Mutations in a minibinder against a BrnT family toxin

The binder covers a surface of a bacterial BrnT family toxin formed by beta strands, an adjoining loop and the C-terminal helix. This surface mixes hydrophobic side chains with polar groups, and the binder is a helical protein of 65 residues.

Target sequence: MDFEWDEKKELANKKKHGVSFLEASEVFADELSSCVRDPDHSDEEERFLLFGASLKGNFLVVSFTERLETIRIISARPMTRLERNTYEQ

Starting design: MNLSKEEALEMLSENKDVFIKYSSKNYEELMSFAKAWLNGEVTEEEVFLFQVRMQRFAKKILLAQ

The two are predicted to dock like this:
Amino acid sequence: MDFEWDEKKELANKKKHGVSFLEASEVFADELSSCVRDPDHSDEEERFLLFGASLKGNFLVVSFTERLETIRIISARPMTRLERNTYEQ
Amino acid sequence: MNLSKEEALEMLSENKDVFIKYSSKNYEELMSFAKAWLNGEVTEEEVFLFQVRMQRFAKKILLAQ
Repeated sequence: MDFEWDEKKELANKKKHGVSFLEASEVFADELSSCVRDPDHSDEEERFLLFGASLKGNFLVVSFTERLETIRIISARPMTRLERNTYEQ
Repeated sequence: MNLSKEEALEMLSENKDVFIKYSSKNYEELMSFAKAWLNGEVTEEEVFLFQVRMQRFAKKILLAQ
């Protein structure tokens, strides 16, 4: 599984949320991750939200799209409290 | 990826015994939500969180086998 991203977007995301896209990519290896279609962006380009944990145990929401056999990471952030409570059940 | 309300009810109904054996509480909550969704009694945000919970529950059961 190959990953790509815009370096300027990663820098902005890390400043805003404290999450690198390298750490976000780790969530794709979480066997318990949940992948849902993002309804806010599905009309123009299919976007997905991946809910899961990084290797160091951070609970993240990763916004991504699929391009052929490559995953393009768009943004990543920590789960909110409500999301984390739902995910942990 | 995202289940429709009909697909959610079908999955829960057709796999009831497996889901209940793993967690009857979680099954009852998911089924109650799916019925409310069919009746138009839930918000889009609630449906979004249901999709996350449904997928994770199914994955936990798959990994436990």

Every structure described here, and every gain or loss, is an estimate from computation and not a measurement. Each trial applies two mutations to the current lead, meaning the best design so far, and is compared with it. The first lead is the starting design, which cannot be placed reliably on the target.

Trial 1 introduces L49S and K59L in the binder's third helix, where neither original residue has contacts that can be assigned. The calculation disfavors the pair. The variant also lacks a defined binding position, so contacts offer no explanation.

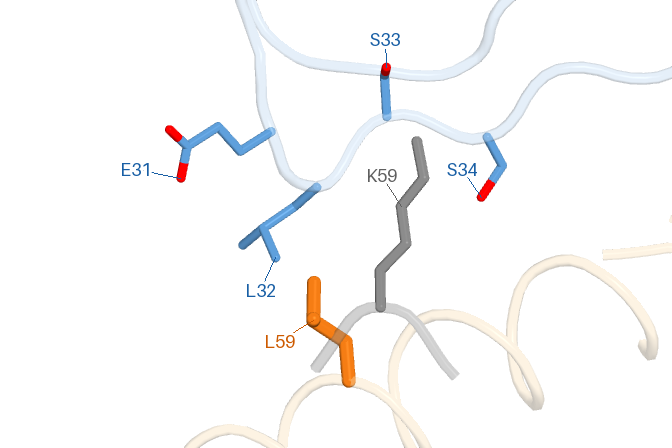
K59L near target Glu31, Leu32, Ser33 and Ser34, with the old side chain in gray, the new one in orange and target residues in blue. Here and below, any dashes link polar atoms that lie close in one sampled model; the text follows the consensus of the predictions, so the two can differ.

Trial 2 combines L49Y with R56L, again at positions without known partners. This variant is expected to be a weaker binder than the start. Its placement remains uncertain, and the effects of adding an aromatic ring and removing a charge cannot be separated.

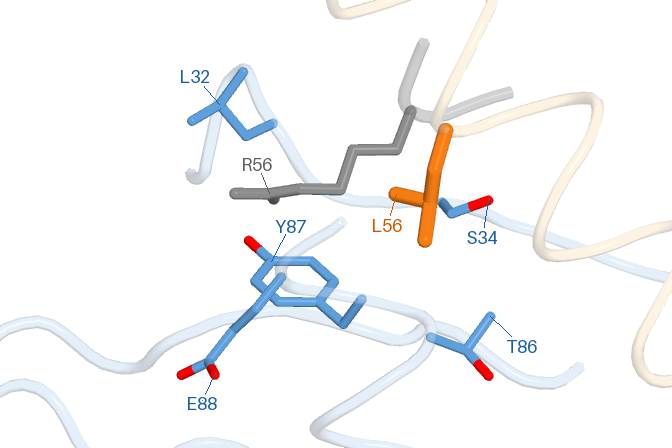
R56L with target Leu32, Ser34 and Tyr87.

Trial 3 pairs L49Y with K60R, replacing a leucine and a lysine that have no established contacts. The calculation favors this design, and it becomes the current lead. A defined complex emerges, with binder Tyr49 against Glu83 and Thr86 of the target helix and binder Arg60 against Leu32 of the target loop. The broad ring and longer basic side chain may steady the third helix at separate points. Tyr49 is not sufficient in every setting, since the variant in trial 2 also has it.

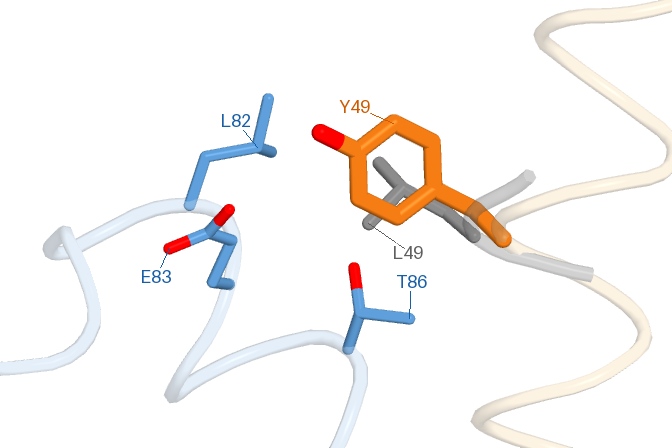
L49Y beside target Leu82, Glu83 and Thr86.

Trial 4 makes Y49Q and R56N. Binder Tyr49 rests on target Glu83 and Thr86, while binder Arg56 lies against Tyr87 and hydrogen-bonds to the backbone of Tyr87 and Glu88. The result is expected to be a much weaker binder, with no dependable position on the target. Glutamine lacks the flat packing face of tyrosine, and asparagine probably falls short of the backbone that arginine reaches.

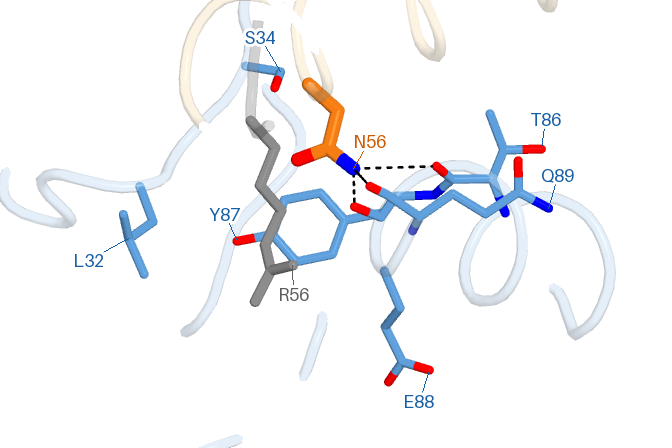
R56N with target Leu32, Ser34, Tyr87 and Glu88.

In trial 5 the mutations are F48T and R53L. The binder's Phe48 sits among target Val36, Pro39, Leu49 and Phe51, and its Arg53 touches and hydrogen-bonds to the target's last residue, Gln89. The calculation strongly disfavors the variant and no longer settles on a complex. Threonine likely leaves the hydrophobic patch poorly covered, and a leucine side chain cannot form hydrogen bonds.

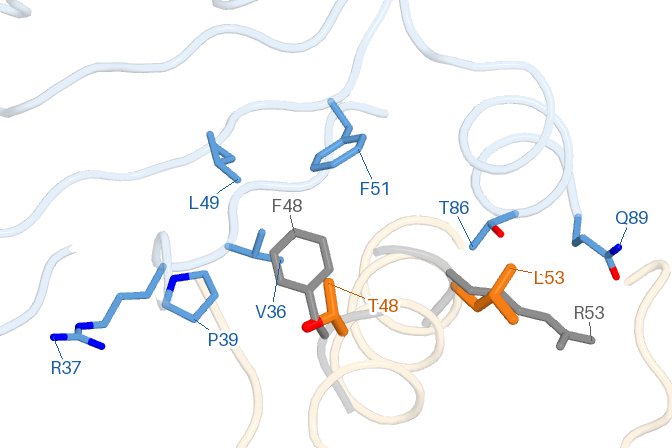
F48T and R53L laid onto the earlier design's pose, near target Val36, Leu49, Phe51 and Gln89.

Trial 6 tests V52Q with R53S. Binder Val52 is surrounded by target Ser34, Val36, Phe51 and Tyr87, with a backbone-mediated hydrogen bond to Ser34, and binder Arg53 holds Gln89. Much weaker binding is expected, and the binding mode becomes unclear. A polar amide probably suits this largely hydrophobic site badly, while serine has little of arginine's reach.

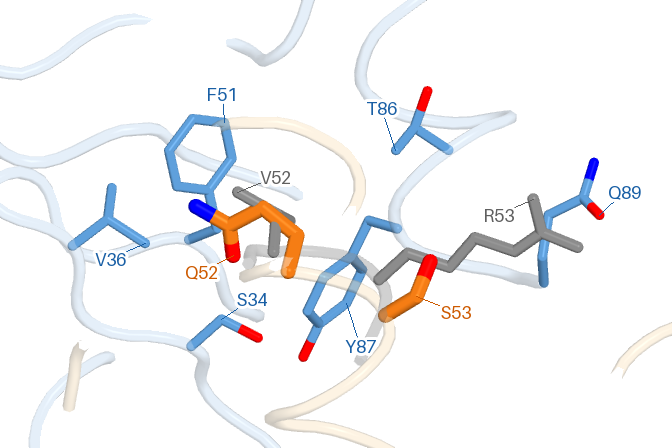
V52Q and R53S overlaid on the earlier design's pose, with target Ser34, Phe51, Tyr87 and Gln89.

Trial 7 brings in E29L and K59E. Glu29, in the binder's second helix, only grazes target Gln89, whereas binder Lys59 lies along Leu32 and hydrogen-bonds to the Ser33 backbone. This pair is heavily disfavored by the calculation, which cannot position the variant with confidence. The charge reversal is a plausible cause, because glutamate cannot donate that bond and brings negative charge near target Glu31.

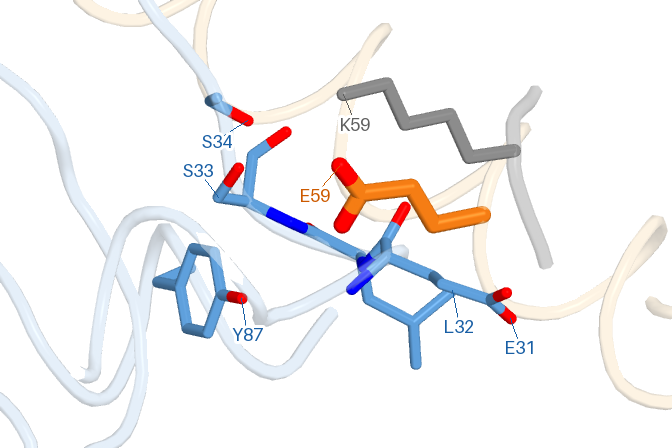
K59E laid onto the earlier design's pose, beside target Glu31, Leu32 and Ser33.

Trial 8 applies Y49L and Q51Y. Binder Tyr49 contacts target Glu83 and Thr86, and binder Gln51 just brushes Ser34 and Val36. The variant is expected to bind far more weakly and has no well-defined placement. Returning to leucine may give up useful ring packing, or tyrosine at position 51 may be too bulky beside the target strand.

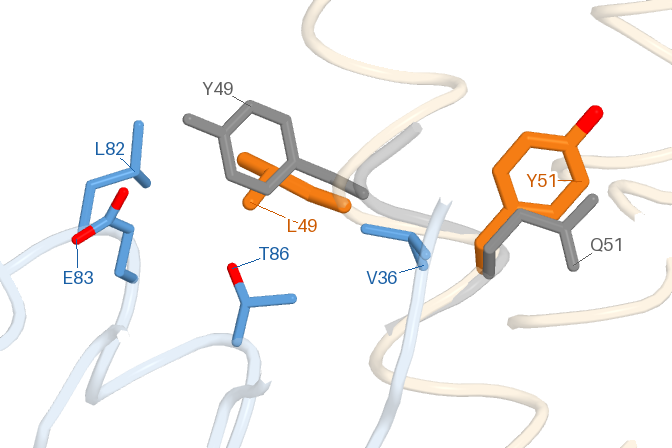
Y49L and Q51Y with target Val36, Glu83 and Thr86.

Trial 9 uses F48A and R53E, changing the binder ring that covers the patch around target Val36 and the arginine bonded to Gln89. The calculation disfavors them by a wide margin, and a reliable complex is lost. Alanine removes nearly all the packing surface, and glutamate may be repelled by the target's acidic C-terminal end.

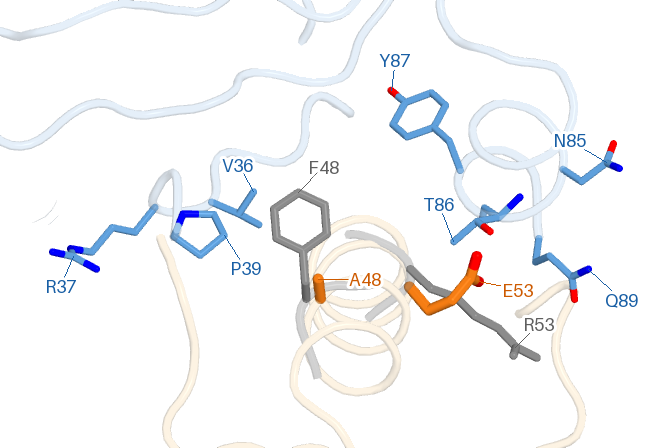
F48A and R53E overlaid on the earlier design's pose, near target Val36, Pro39 and Gln89.

Trial 10 joins N26Q to R53S. Both original binder residues hydrogen-bond to target Gln89, with Asn26 reaching its backbone from the second helix. A much weaker binder is expected, and its orientation is unresolved. Glutamine keeps the amide but extends it by a carbon, so together with the short serine it may loosen the hold on the target's terminus.

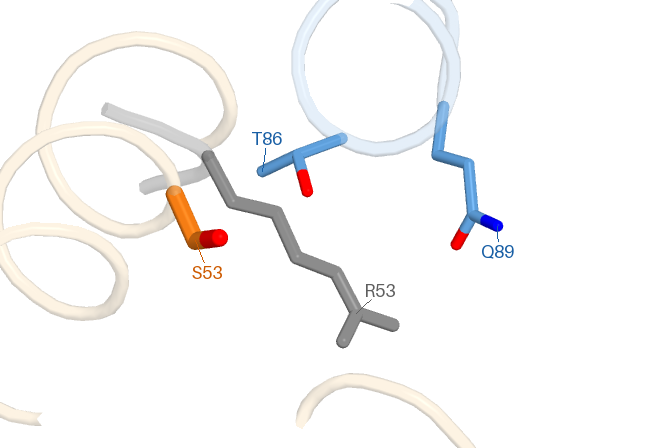
R53S with target Thr86 and Gln89.

Trial 11 makes the conservative mutations V52L and R53K, at the binder valine facing target Phe51 and Tyr87 and the arginine facing Gln89. The calculation strongly disfavors the combination and finds no trustworthy arrangement. Shape may matter as much as chemical class, since leucine branches farther from the backbone than valine and lysine lacks arginine's planar array of hydrogen-bond donors.

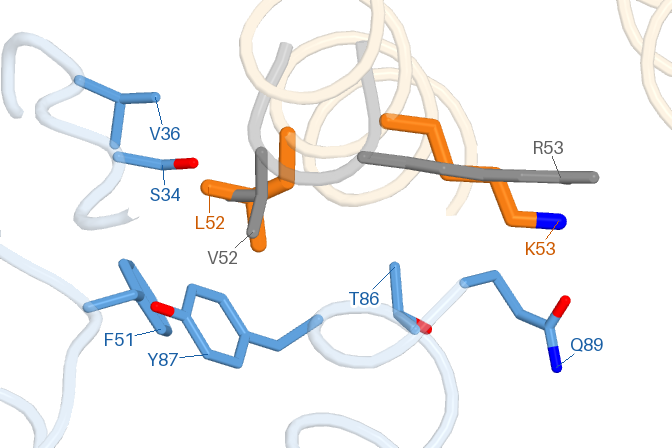
V52L and R53K among target Val36, Phe51, Tyr87 and Gln89.

Trial 12 consists of M1I and Y49R. The binder's Met1 lies against target Cys35 and Phe48, and its Tyr49 against Glu83 and Thr86. Expected binding is far weaker, with no settled position on the target. Although arginine could in principle pair with Glu83, it may replace a ring poorly, and isoleucine may lack the flexible reach of methionine.

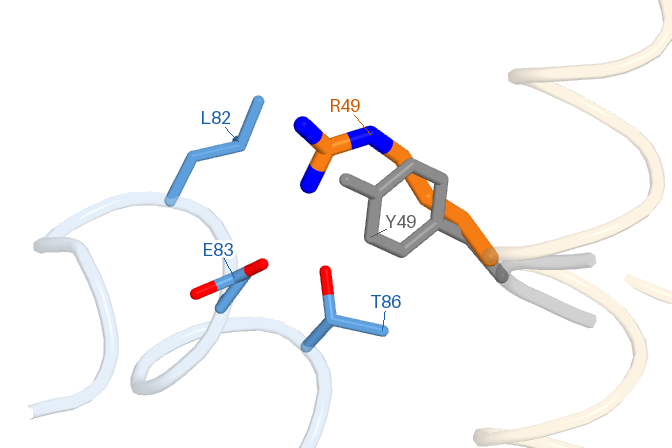
Y49R beside target Leu82, Glu83 and Thr86.

Trial 13 introduces A34L and V52I. Ala34, in the binder's second helix, has no persistent target contact, while binder Val52 touches Ser34, Val36, Phe51 and Tyr87. The variant is expected to be a stronger binder, and both mutations pass into the current lead. Ile52 keeps the bond to Ser34 and the packing with Phe51 and Tyr87, and now meets Thr86 in place of Val36. Binder Arg56 gains a hydrogen bond to Tyr87. Isoleucine may fill the site better while preserving valine's branching next to the backbone. Binder Leu34 makes no lasting target contact, so any contribution from it is probably indirect.

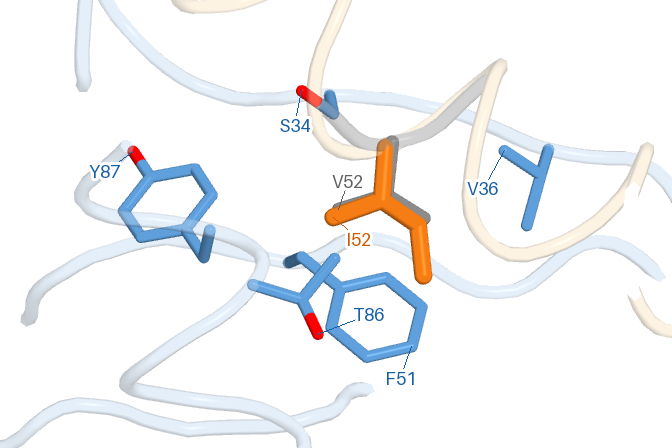
V52I with target Ser34, Val36, Phe51, Thr86 and Tyr87.

Trial 14 tests N2L and Q51I. Binder Asn2 touches target Val36 and hydrogen-bonds to the Arg37 backbone, and binder Gln51 also rests on Val36. The calculation sharply disfavors the pair, leaving the complex undefined. Both mutations replace an amide with hydrocarbon, which may leave polar groups on the target strand without partners.

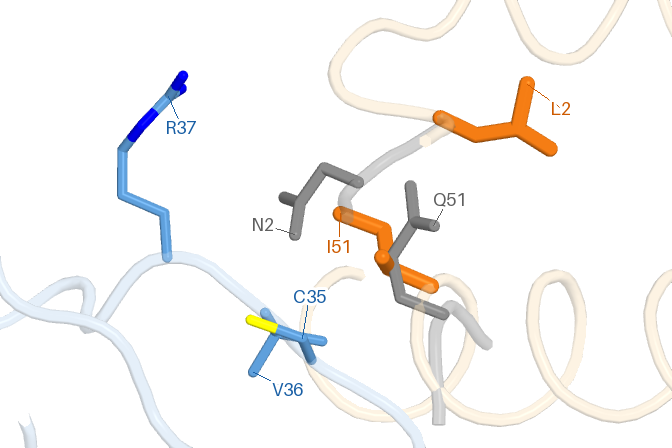
N2L and Q51I along target Cys35, Val36 and Arg37.

Trial 15 combines N26Y with L34A. Binder Asn26 bonds to the backbone of target Gln89, and binder Leu34 has no regular partner on the target. The design is expected to be a far weaker binder and cannot be placed reliably. Tyrosine is probably too large to reproduce the asparagine bond, although the return to alanine could also affect the binder's own packing.

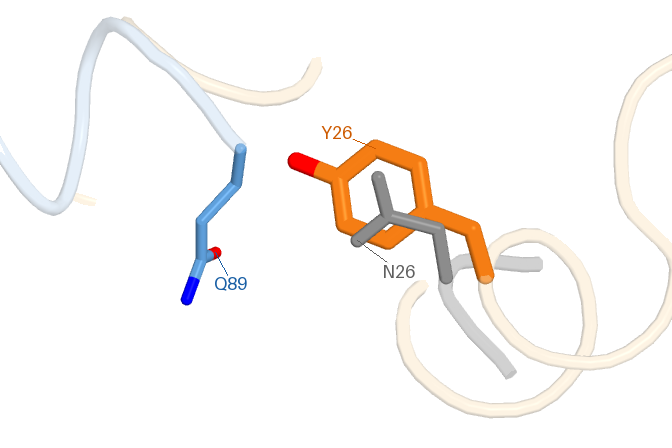
N26Y near target Gln89.

Trial 16 makes Y49F and R56H. Binder Tyr49 now rests on target Thr86, while binder Arg56 packs against and hydrogen-bonds to Tyr87 and has a backbone-mediated bond to Ser34. This variant is favored by the calculation and takes over as the current lead. Phe49 retains the Thr86 contact, suggesting that the hydroxyl is dispensable. His56 preserves the arginine's interactions and adds packing on Leu32 and a bond to its backbone. Elsewhere in the binder, Arg53 gains contact with Thr86 and Arg60 bonds to the Glu88 backbone. The compact polar ring of histidine may bridge the target's loop and helix well, though neither mutation is tested alone.

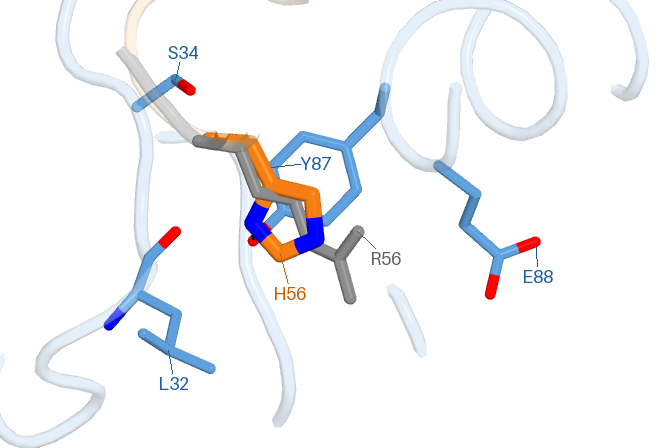
R56H with target Leu32, Ser34, Tyr87 and Glu88.

Trial 17 pairs R53S with Q55E. Binder Arg53 contacts target Thr86 and bonds to Gln89, and binder Gln55 lies on Ser34 and bonds to the Cys35 backbone. Much weaker binding is expected, and the calculation yields no clear binding mode. Glutamate matches glutamine in size but cannot donate a hydrogen bond, and serine likely gives up the contacts at the target's terminus.

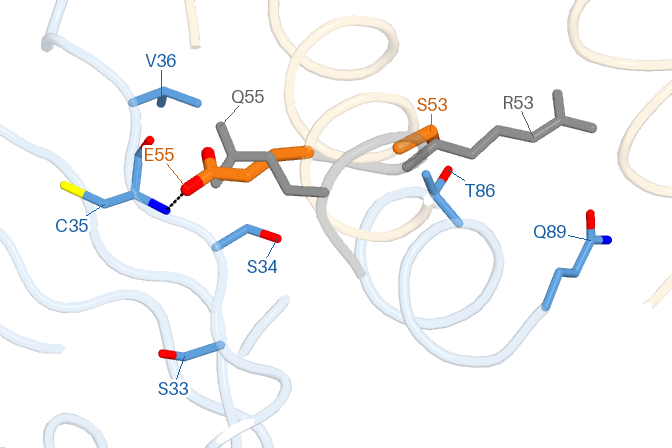
Q55E and R53S with target Ser34, Cys35, Thr86 and Gln89.

Trial 18 applies F48T and Q51L. The binder's Phe48 covers target Val36, Leu49 and Phe51, and its Gln51 touches Val36. The calculation strongly disfavors this variant, whose placement is uncertain. Extra hydrophobic character at position 51 apparently does not make up for the missing ring, and may itself be unsuitable.

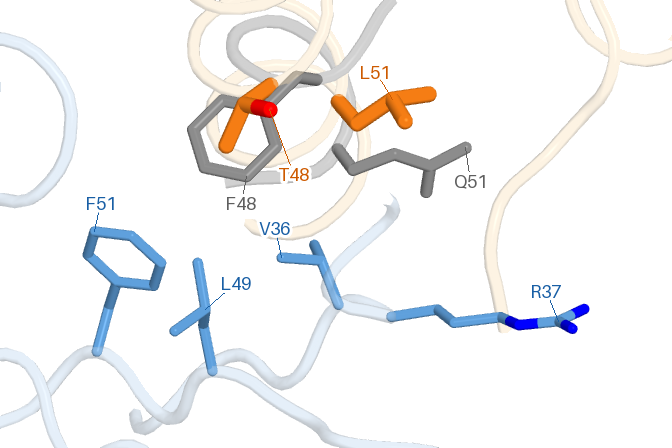
F48T and Q51L near target Val36, Leu49 and Phe51.

Trial 19 introduces N2F and N26T, replacing the binder asparagines that bond to the backbone of target Arg37 and Gln89, respectively. The variant is expected to be a much weaker binder. It still forms a defined complex, with Phe2 spread over target Cys35, Val36, Arg37 and Phe48 and binder His56 newly touching Glu88. However, both asparagine bonds disappear, and Thr26 only skims Gln89. Binder Gln51 also leaves Val36, Arg53 leaves Thr86, and Arg60 loses a bond to the Gln89 backbone. The added packing seems not to compensate for these losses.

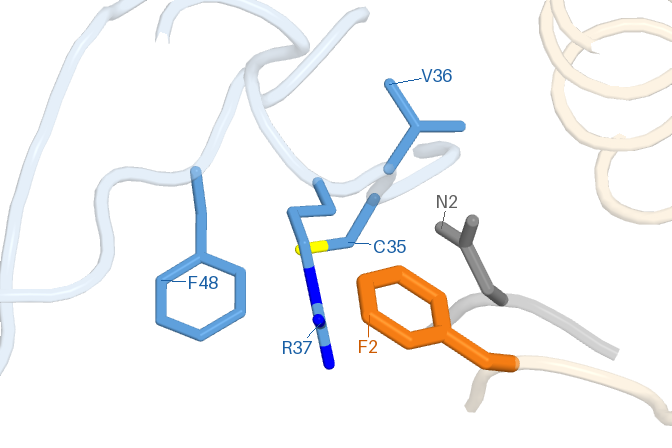
N2F against target Cys35, Val36, Arg37 and Phe48.

The best design overall is the lead from trial 16, which carries A34L, L49F, V52I, R56H and K60R relative to the start. It is expected to be a far stronger binder than the starting design, and its interface is predicted with confidence.

Final design: MNLSKEEALEMLSENKDVFIKYSSKNYEELMSFLKAWLNGEVTEEEVFFFQIRMQHFAKRILLAQ

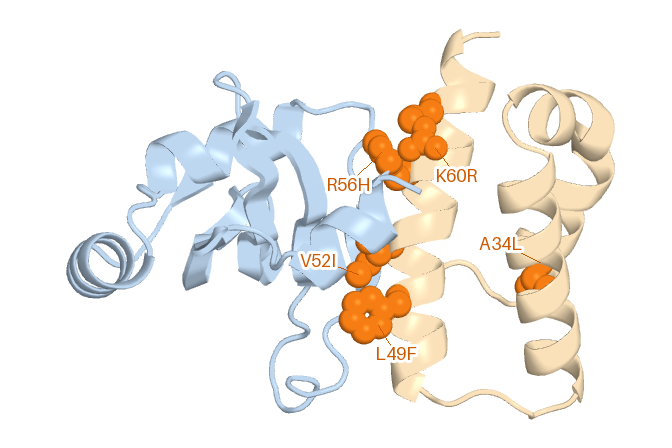
The whole final complex, with the target in pale blue, the binder in pale orange and side chains that differ from the start as orange spheres.

For this target, the predictions favor a binder helix with a hydrophobic center and well-placed hydrogen-bonding groups around it. The center calls for a large ring at binder position 48 over target Val36, Leu49 and Phe51, an aromatic residue at 49 against Thr86, and a beta-branched hydrophobic residue at 52 against Phe51 and Tyr87, with isoleucine in the best design. Histidine at binder position 56 links target Leu32, Ser34 and Tyr87.

Around this center, the favored designs use binder Asn2, Gln55 and Lys59 to bond to the target backbone at Arg37, Cys35 and Ser33, respectively. Binder Asn26, Arg53 and Arg60 hold the target's C-terminal end, and Arg60 also packs against Leu32. Binder Met1, Gln51 and Leu63 add contacts with target Cys35 and Phe48, with Val36, and with Glu31, respectively.

The predictions argue against small residues at binder position 48, nonaromatic residues at 49, leucine or glutamine at 52, and leucine or asparagine at 56. They also disfavor glutamate at 53, 55 or 59, the other tested replacements of Arg53, and exchanging the amides at 2, 26 and 51 for hydrophobic side chains. Because all mutations come in pairs, these preferences for individual positions remain inferences.